# An antibody Fv against a deazaflavin-dependent oxidoreductase

## The starting design

The starting design is an antibody Fv: VH: QVQLQQPGAELVKPGASVKLSCKASGYTSFIFDFNWVKQRPGQGLEWIGNVLPFNGLVNYNEKFKNKATLTVDTSSSTAYMQLSSLTSDDSAFYYCVREGFPGKLYWGQGTLVTVSA VL: EIVMTQAAPSVPVTPGESVSISCRSSKSVLDLEGHTDLNWFLQRPGQSPQLLIYRASNRESGVPDRFSGSGSETAFTLRTSRVEAEDVGVYYCMQRSFEEWTFGSGTKLELK

Its target is a nitroreductase family deazaflavin-dependent oxidoreductase from Microbacteriaceae: MPPIERMLADVTGGRMQISSVFVPSLILTTRGAKSGLARDTVLMYTADGYGRAIVAGTNWAAPSHPAWTYNLLAHPEAEITVRGRRYVVRASVIDGDARDRVWRHLESQWPEYRAYERDSGRTARLFLLTLVRKLHG

Here is the predicted structure of the unmutated complex.
């Protein structure tokens, strides 16, 4: 049930490696939009400074939106595992004018995001993950 | 840096509704929510709920779910709280509270609502 | 959900004394980054709450350095090393690590 990605994130202290750089990461557990089954994905996140996380559906420039973004659109309550702690989160879509401002902030922190979005041929979906409660662990 | 402007007082009759405002200036961000806090005179503080400006999503303390309605007008950076079916228990200070950098909270001066026949 | 407890409703003090005010949460208030988002406020008579300490131990700008905060996950302490007359009021702890905020009931600091 816990995927290999969850184990790797826990071992690395809540970070994953992109080339030679470790970045803040979490395991996102969504409910499948069609299946209803749990789906785990390791994601880079950007903290907002208030205990919330921004995640982007860049999918490493792949042309399709990642499945987890469809899952959050269908089922906005999800779980994260970060630094060995598990939380229930609520996902809020960041769109409209707010999306443009948040995306520019993400680009300033991670310039590669500009290339990912350009090369994917789509607008990356953005979500704000807000902590609802802590789970056992 | 963040400044929150609230009217000082509202005098209302039992059974009526009142709409309280909170205008933010200085630093503003569509990610940071507006929070509302109740304090009856001489008593403690209670969180009522929040509203996220970028999509209008609201989360309520269950105690206030049928009492308060939270909204936001992003074009004017103004949050609103409507209190309905007012009783004497609703007589209190109502503070708006907004986040700012880094992880700090900024409080409005509060609006004193007095429910009196 | 998360209950914040301040066991002492009041603390009488003599000016110049050191004082500690305790706050306890019923559950861990660690956020996703491992921060303890525990705040301390002072409310002087007739005023709105004033932030003193954020994230358990960080002093807000303009707050005298005689105030300090400490604690972890569930147990927290606000200290002042030399109480002054202007420190009279009610001290509240509050957690905001989660979307629902909860406050302690307050501890009134009174001069003897």
């Amino acid at each position: 049930m816990p995927p290999i990605e969850r184990m790797l994130a826990d071992v690395t202290g809540g970070r994953m490696q992109i080339s030679s750089v470790f970045v803040p990461s979490l395991i996102l557990t969504t409910r499948g939009a069609k299946s209803g089954l749990a789906r785990d994905t390791v994601l880079m996140y950007t903290a907002d400074g208030y205990g919330r996380a921004i995640v982007a559906g860049t999918n490493w420039a792949a042309p399709s939106h990642p499945a987890w973004t469809y899952n959050l659109l269908a089922h906005p309550e999800a779980e994260i595992t970060v630094r060995g702690r598990r939380y229930v989160v609520r996902a809020s879509v960041i769109d409209g004018d707010a999306r443009d401002r948040v995306w520019r902030h993400l680009e300033s922190q991670w310039p590669e995001y500009r290339a990912y979005e350009r090369d994917s041929g789509r607008t990356a979906r953005l979500f704000l993950l807000t902590l609802v409660r802590k789970l056992h662990g | 840096q963040v400044q929150l402007q609230q009217p000082g007082a509202e005098l209302v009759k039992p059974g009526a509704s009142v709409k309280l405002s909170c205008k933010a200036s200085g630093y503003t961000s569509f990610i940071f929510d507006f929070n509302w806090v109740k304090q009856r005179p001489g008593q403690g503080l209670e969180w009522i709920g929040n509203v996220l400006p970028f999509n209008g999503l609201v989360n309520y303390n269950e105690k206030f779910k049928n009492k308060a309605t939270l909204t936001v007008d992003t074009s004017s950076s103004t949050a609103y709280m409507q209190l309905s079916s007012l009783t004497s228990d609703d007589s209190a200070f109502y503070y708006c509270v907004r986040e700012g950098f880094p992880g700090k909270l900024y409080w409005g001066q509060g609006t004193l609502v007095t429910v009196s026949a | 959900e998360i209950v914040m407890t301040q066991a002492a409703p009041s603390v009488p003090v003599t000016p110049g004394e050191s004082v500690s005010i305790s706050c306890r949460s019923s559950k861990s208030v660690l956020d996703l980054e491992g921060h303890t988002d525990l705040n301390w406020f002072l409310q002087r008579p007739g005023q709105s709450p004033q932030l003193l300490i954020y994230r358990a131990s960080n002093r807000e700008s303009g707050v005298p350095d005689r105030f300090s905060g400490s604690g972890s996950e569930t147990a927290f302490t606000l200290r002042t090393s030399r109480v002054e007359a202007e420190d009279v009021g009610v001290y509240y702890c509050m957690q905001r690590s989660f979307e629902e905020w909860t406050f302690g009931s307050g501890t009134k600091l009174e001069l003897k």

Every structure and binding effect here is computed by a predictive model, not measured. Numbering is sequential along each chain. Binder residues are marked VH or VL, and unmarked residues are the target's.

VH Phe30 and VH Ile31 lie against a target helix, while VH Phe54 rests on Ser92, Ile94, Ala98 and Leu128. CDR-H3 gathers around the loop residue Tyr50, with VH Glu99 forming a salt bridge to Arg52. VL Leu32 sits among Tyr45, Gly51, Arg52, Ala53 and Leu131. VL Phe98 lies along the strand from Leu131 to Lys134, and VL Glu99 pairs with Arg90.

Each trial mutates the reference, the best design so far, and is compared with it.

## Trial 1: VH P102G

VH P102G ranks far worse and is discarded. This CDR-H3 proline only grazes Tyr50, yet the mutant cannot be placed reliably on the target. Glycine may loosen the loop in this particular sequence, but the contacts offer no explanation.

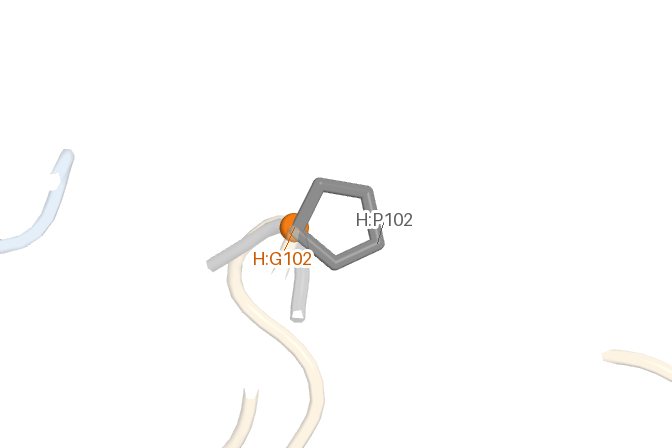
VH P102G, with no target residue near enough to draw; close-ups show old side chains in gray, new ones in orange and target residues in blue. Here and below, any dashes link polar atoms that lie close in one sampled model; the text counts only contacts that most of the models share.

## Trial 2: VH E99V

VH E99V leaves predicted binding about the same, so the reference stands. Valine keeps this CDR-H3 position against Tyr50 but gives up the salt bridge to Arg52, and VL Glu33 loses its own to Arg83. Neither charge pair appears essential.

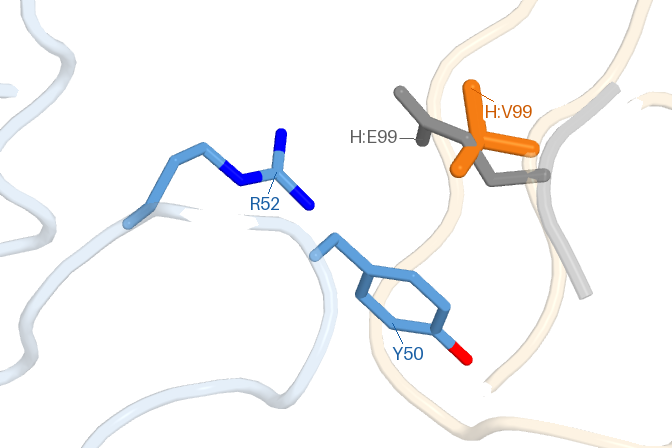
VH E99V beside Tyr50 and Arg52.

## Trial 3: VH L52F, VH F54L and VL S97V

Together, VH L52F, VH F54L and VL S97V rank about level with the reference and are not kept. In CDR-H2, VH Phe52 packs against Arg52, Leu128 and Thr130, where leucine hardly reached the target, while VH Leu54 retains only Ile94. The gain and loss may cancel. VL position 97 skims Leu131 either way.

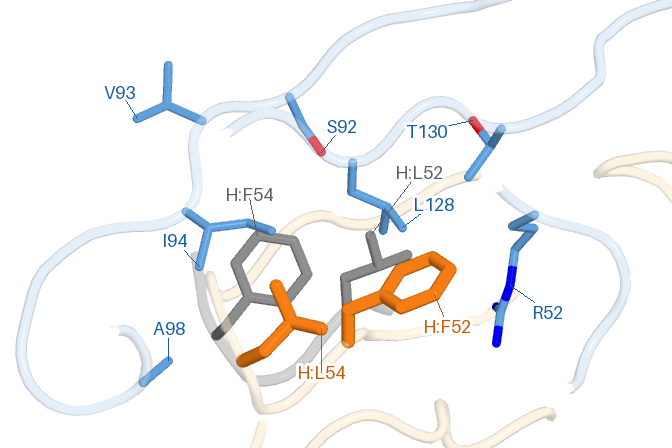
VH L52F and VH F54L near Arg52, Ile94, Leu128 and Thr130.

## Trial 4: VH L52F

Alone, VH L52F makes no appreciable difference to the ranking, and the reference stays. The ring settles on Leu128, but VH Ile31 loses a backbone hydrogen bond to Arg52 and VH Phe54 leaves Ser92. The added bulk seems to trade one contact for others.

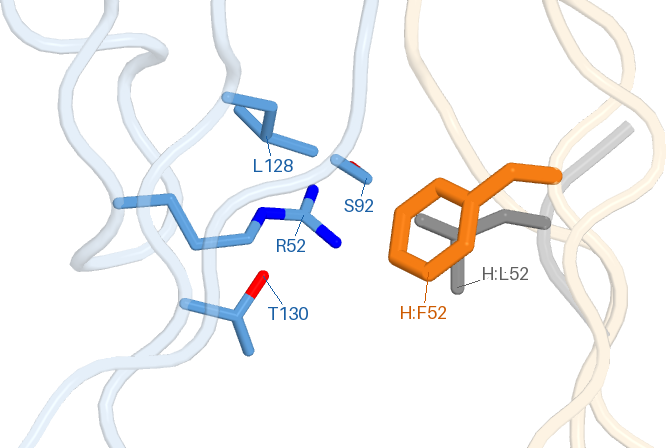
VH L52F with Arg52, Ser92, Leu128 and Thr130.

## Trial 5: VH L52I, VH G103E and VL S28Y

VH L52I, VH G103E and VL S28Y are predicted to impair binding severely and are dropped. The original residues make only glancing contacts, respectively with Ser92 and Leu128, with Gly49 and Tyr50, and with Lys134. The mutant has no dependable pose, so the cause is unresolved.

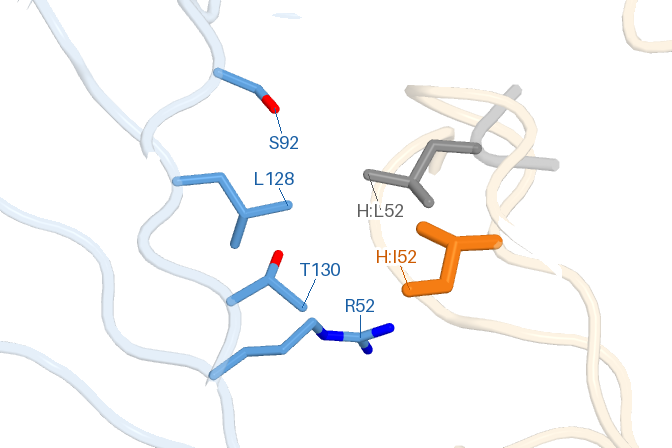
VH L52I near Ser92 and Leu128.

## Trial 6: VH G103D, VL L30I and VL R96L

With VH G103D, VL L30I and VL R96L, the ranking holds steady and the reference is retained. VL Ile30 preserves the backbone hydrogen bond to Tyr87, and VL Leu96 leans on Tyr50 as arginine did. VH Asp103 gains a backbone hydrogen bond to Tyr50 while VH Phe101 loses one, suggesting that this tyrosine can be held in several ways.

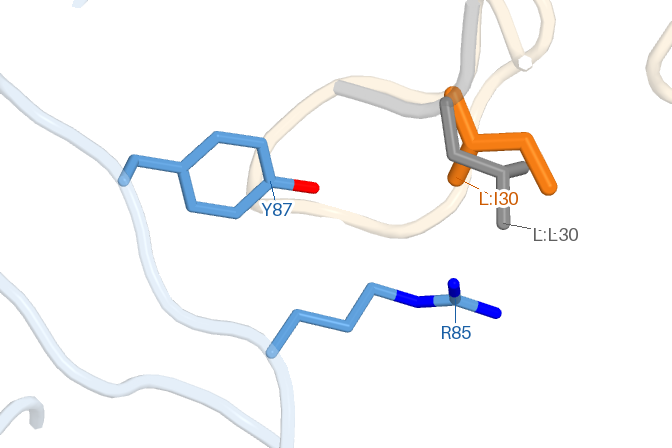
VL L30I beside Arg85 and Tyr87.

## Trial 7: VH E99S

VH E99S ranks much worse and is rejected. Serine still touches Tyr50, but the Arg52 salt bridge disappears, as do hydrogen bonds from VH Phe101 to Tyr50 and VL Arg55 to Gly49. Since valine is tolerated, lost charge alone is an unlikely cause. Serine may be too small to support the surrounding loop.

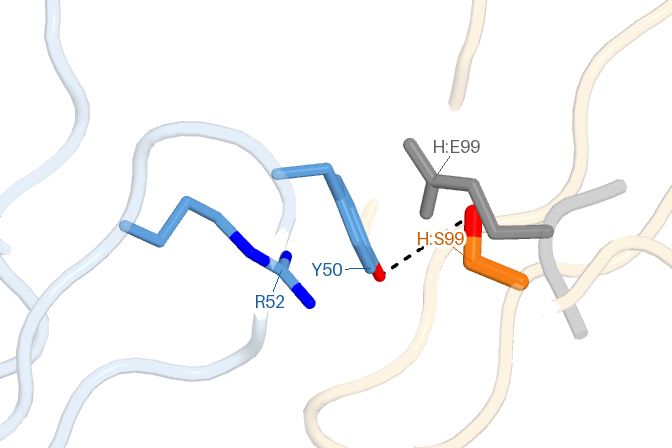
VH E99S beside Tyr50 and Arg52.

## Trial 8: VH G100A

Predicted binding is essentially unchanged by VH G100A, which is not adopted. This CDR-H3 position loses its backbone hydrogen bond to Tyr50, as does VH Phe101, and VH Glu99 parts from Arg52. New packing between VH Leu57 and Ser92 may compensate, or the lost bonds may contribute little.

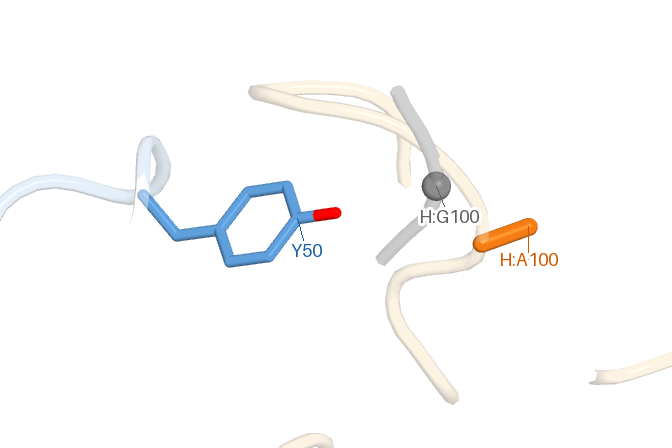
VH G100A next to Tyr50.

## Trial 9: VH F54D, VL D31R and VL R96K

The combination of VH F54D, VL D31R and VL R96K ranks far worse and is set aside. No trustworthy pose emerges. Aspartate plausibly suits the largely nonpolar patch under VH Phe54 poorly. However, the charge reversal near Arg85 and the replacement of an arginine lying on Tyr50 could also contribute.

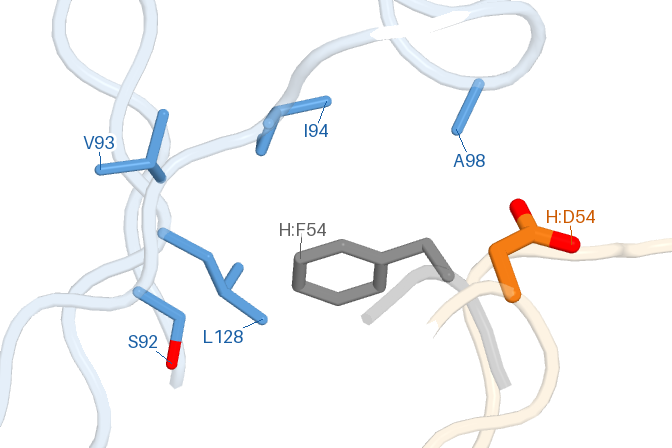
VH F54D, laid onto the earlier design's pose, near Ile94, Ala98 and Leu128.

## Trial 10: VH L52F, VH F101G and VL L32F

VH L52F, VH F101G and VL L32F are predicted to improve binding, and all three enter the reference. In CDR-L1, VL Phe32 keeps most of leucine's partners and also reaches Ile80 and Tyr87, suggesting a pocket with room for an aromatic ring. VH Gly101 gives up packing against Tyr50 but keeps its backbone hydrogen bond, and VH Phe52 rests on Leu128. Because VH L52F is neutral alone, the gain probably involves the other mutations, though neither is isolated.

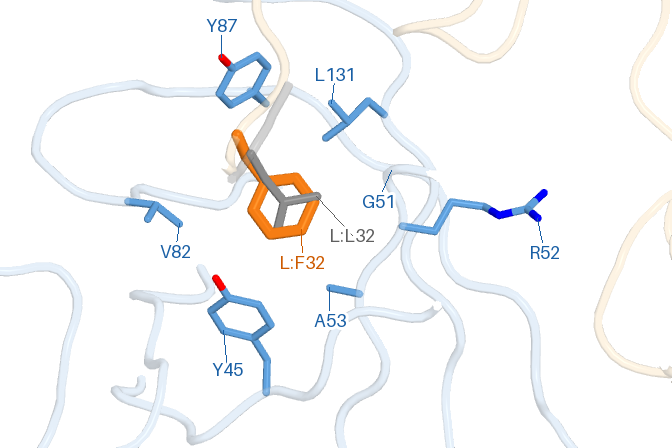
VL L32F among Tyr45, Ala53, Val82, Tyr87 and Leu131.

## Trial 11: VH N55D

VH N55D ranks far below the new reference and is discarded. The CDR-H2 asparagine hydrogen-bonds to the backbone of Val93, whereas the mutant's placement is uncertain. Aspartate has a similar shape but cannot donate a side-chain hydrogen bond, and nearby Asp95 may repel it.

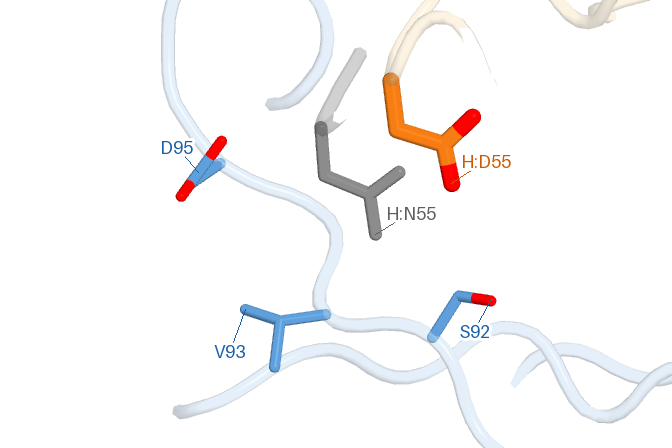
VH N55D with Ser92, Val93 and Asp95.

## Trial 12: VH F54L, VL F98G and VL E99F

A large loss of predicted binding follows VH F54L, VL F98G and VL E99F, so none is kept. The complex cannot be modelled with confidence. CDR-L3 loses both the ring that covers Leu131 to Lys134 and the carboxylate that meets Arg90. These are the likelier causes, since VH F54L was tolerated in trial 3, albeit in different company.

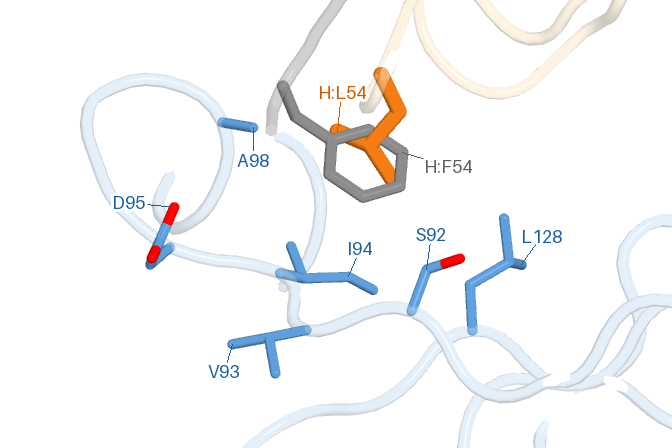
VH F54L near Ser92, Val93, Ile94 and Leu128.

## Trial 13: VH F30I, VH P102G and VL F98G

VH F30I, VH P102G and VL F98G rank much worse, leaving the reference in place. VH Ile30 keeps Ala98 and Arg101 but loses Asp97, and VH position 102 stays peripheral. VL Gly98 merely brushes Leu131, where phenylalanine covered the strand and Tyr87, and VL Glu99 loses its salt bridge to Arg90. This points toward the missing CDR-L3 ring, without proving it responsible.

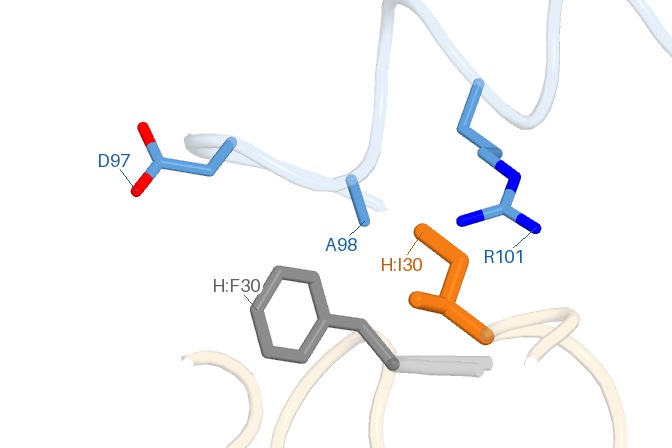
VH F30I beside Asp97, Ala98 and Arg101.

## Trial 14: VH S29P, VL S28K and VL E99D

VH S29P, VL S28K and VL E99D are predicted to impair binding sharply and go no further. Both serines are marginal to the interface. VL Asp99, however, loses glutamate's salt bridge to Arg90, its packing against Thr130 and its backbone pairing with Leu131. The shorter acid may lack the necessary reach, although the proline or lysine could add to the loss.

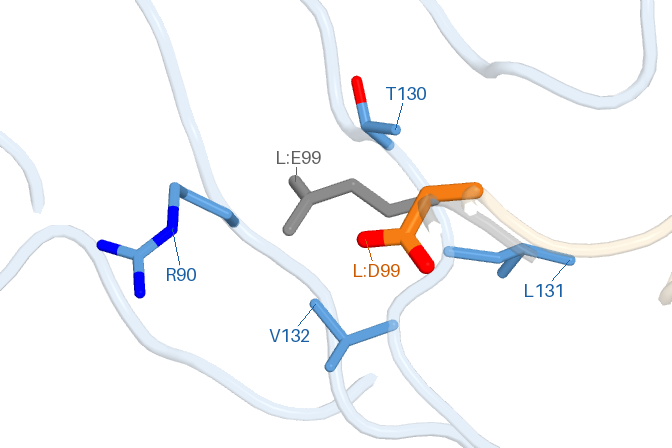
VL E99D with Arg90, Thr130, Leu131 and Val132.

## Trial 15: VH F30I, VH P102G and VL D31N

The variant with VH F30I, VH P102G and VL D31N ranks better and becomes the reference. VH Ile30 meets His105, farther along the helix than phenylalanine sat. VL Asn31 keeps the backbone hydrogen bond to Tyr87, VH Gly102 only grazes Gly49, and VH Phe54 gains Ala98. No single mutation can be credited. Both VH mutations also appear in trial 13, which strengthens the suspicion of VL F98G there, and the penalty for VH P102G in trial 1 seems to depend on context.

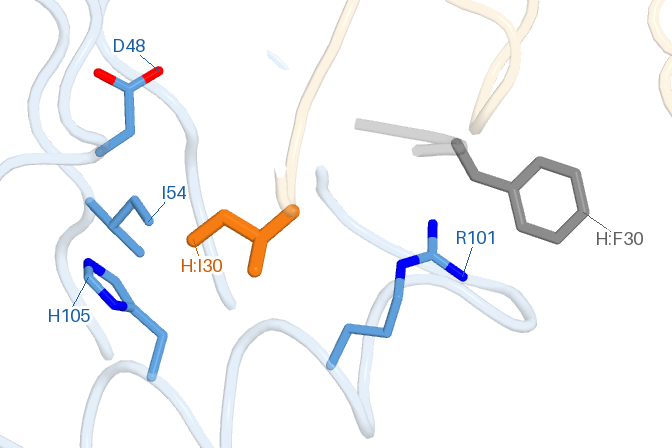
VH F30I near Arg101 and His105, with the old binder laid onto the new pose.

## Trial 16: VH L57N

VH L57N improves predicted binding and is carried forward. Leucine at this CDR-H2 position simply lies against Ser92, whereas asparagine hydrogen-bonds to it. VH Asn55 also gains a hydrogen bond to Ser92, VH Asn59 gains one to Arg90, and VH Phe54 packs against Val93. A small amide appears to suit this polar part of the strand better than a hydrocarbon does.

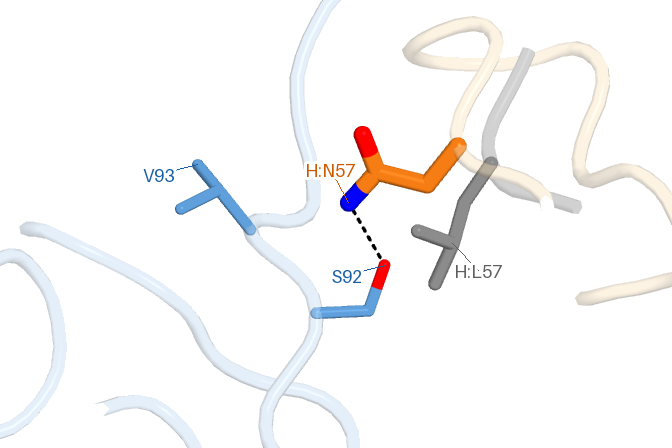
VH L57N beside Ser92 and Val93.

## The final design

The best design, from trial 16, ranks far better than the start. It carries VH F30I, L52F, L57N, F101G and P102G, together with VL D31N and L32F.

Its sequence is: VH: QVQLQQPGAELVKPGASVKLSCKASGYTSIIFDFNWVKQRPGQGLEWIGNVFPFNGNVNYNEKFKNKATLTVDTSSSTAYMQLSSLTSDDSAFYYCVREGGGGKLYWGQGTLVTVSA VL: EIVMTQAAPSVPVTPGESVSISCRSSKSVLNFEGHTDLNWFLQRPGQSPQLLIYRASNRESGVPDRFSGSGSETAFTLRTSRVEAEDVGVYYCMQRSFEEWTFGSGTKLELK

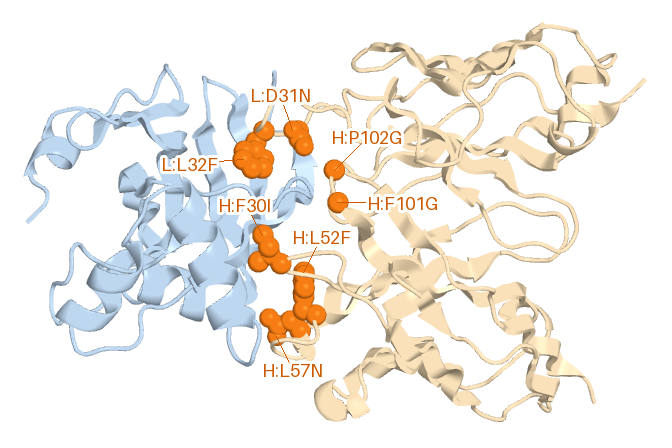
The final complex, with the target pale blue, the binder pale orange and side chains that differ from the start as orange spheres.

## What the target wants from a binder

On VL, the predictions favor an aromatic ring at position 32, among Tyr45, Ile80, Tyr87 and Leu131, and another at position 98, along Leu131 to Lys134. They also favor glutamate at VL 99, long enough to reach Arg90 while its backbone pairs with Leu131. All these preferences are inferred from combined mutations.

On VH, they favor nonpolar side chains at positions 30, 31, 52 and 54, facing the helix, Ile94 and Leu128. Single mutations support neutral amides at VH 55 and 57, beside Ser92 and Val93. Contacts around Tyr50 are more adaptable, and VH 99 accepts glutamate or valine.

The predictions argue against aspartate at VH 55 and serine at VH 99. Less directly, they disfavor an acid at VH 54, glycine at VL 98 and a shortened acid at VL 99. Glycine at VH 102 is strongly disfavored alone in the starting design yet present in the best one, so it should be judged in the sequence that will carry it.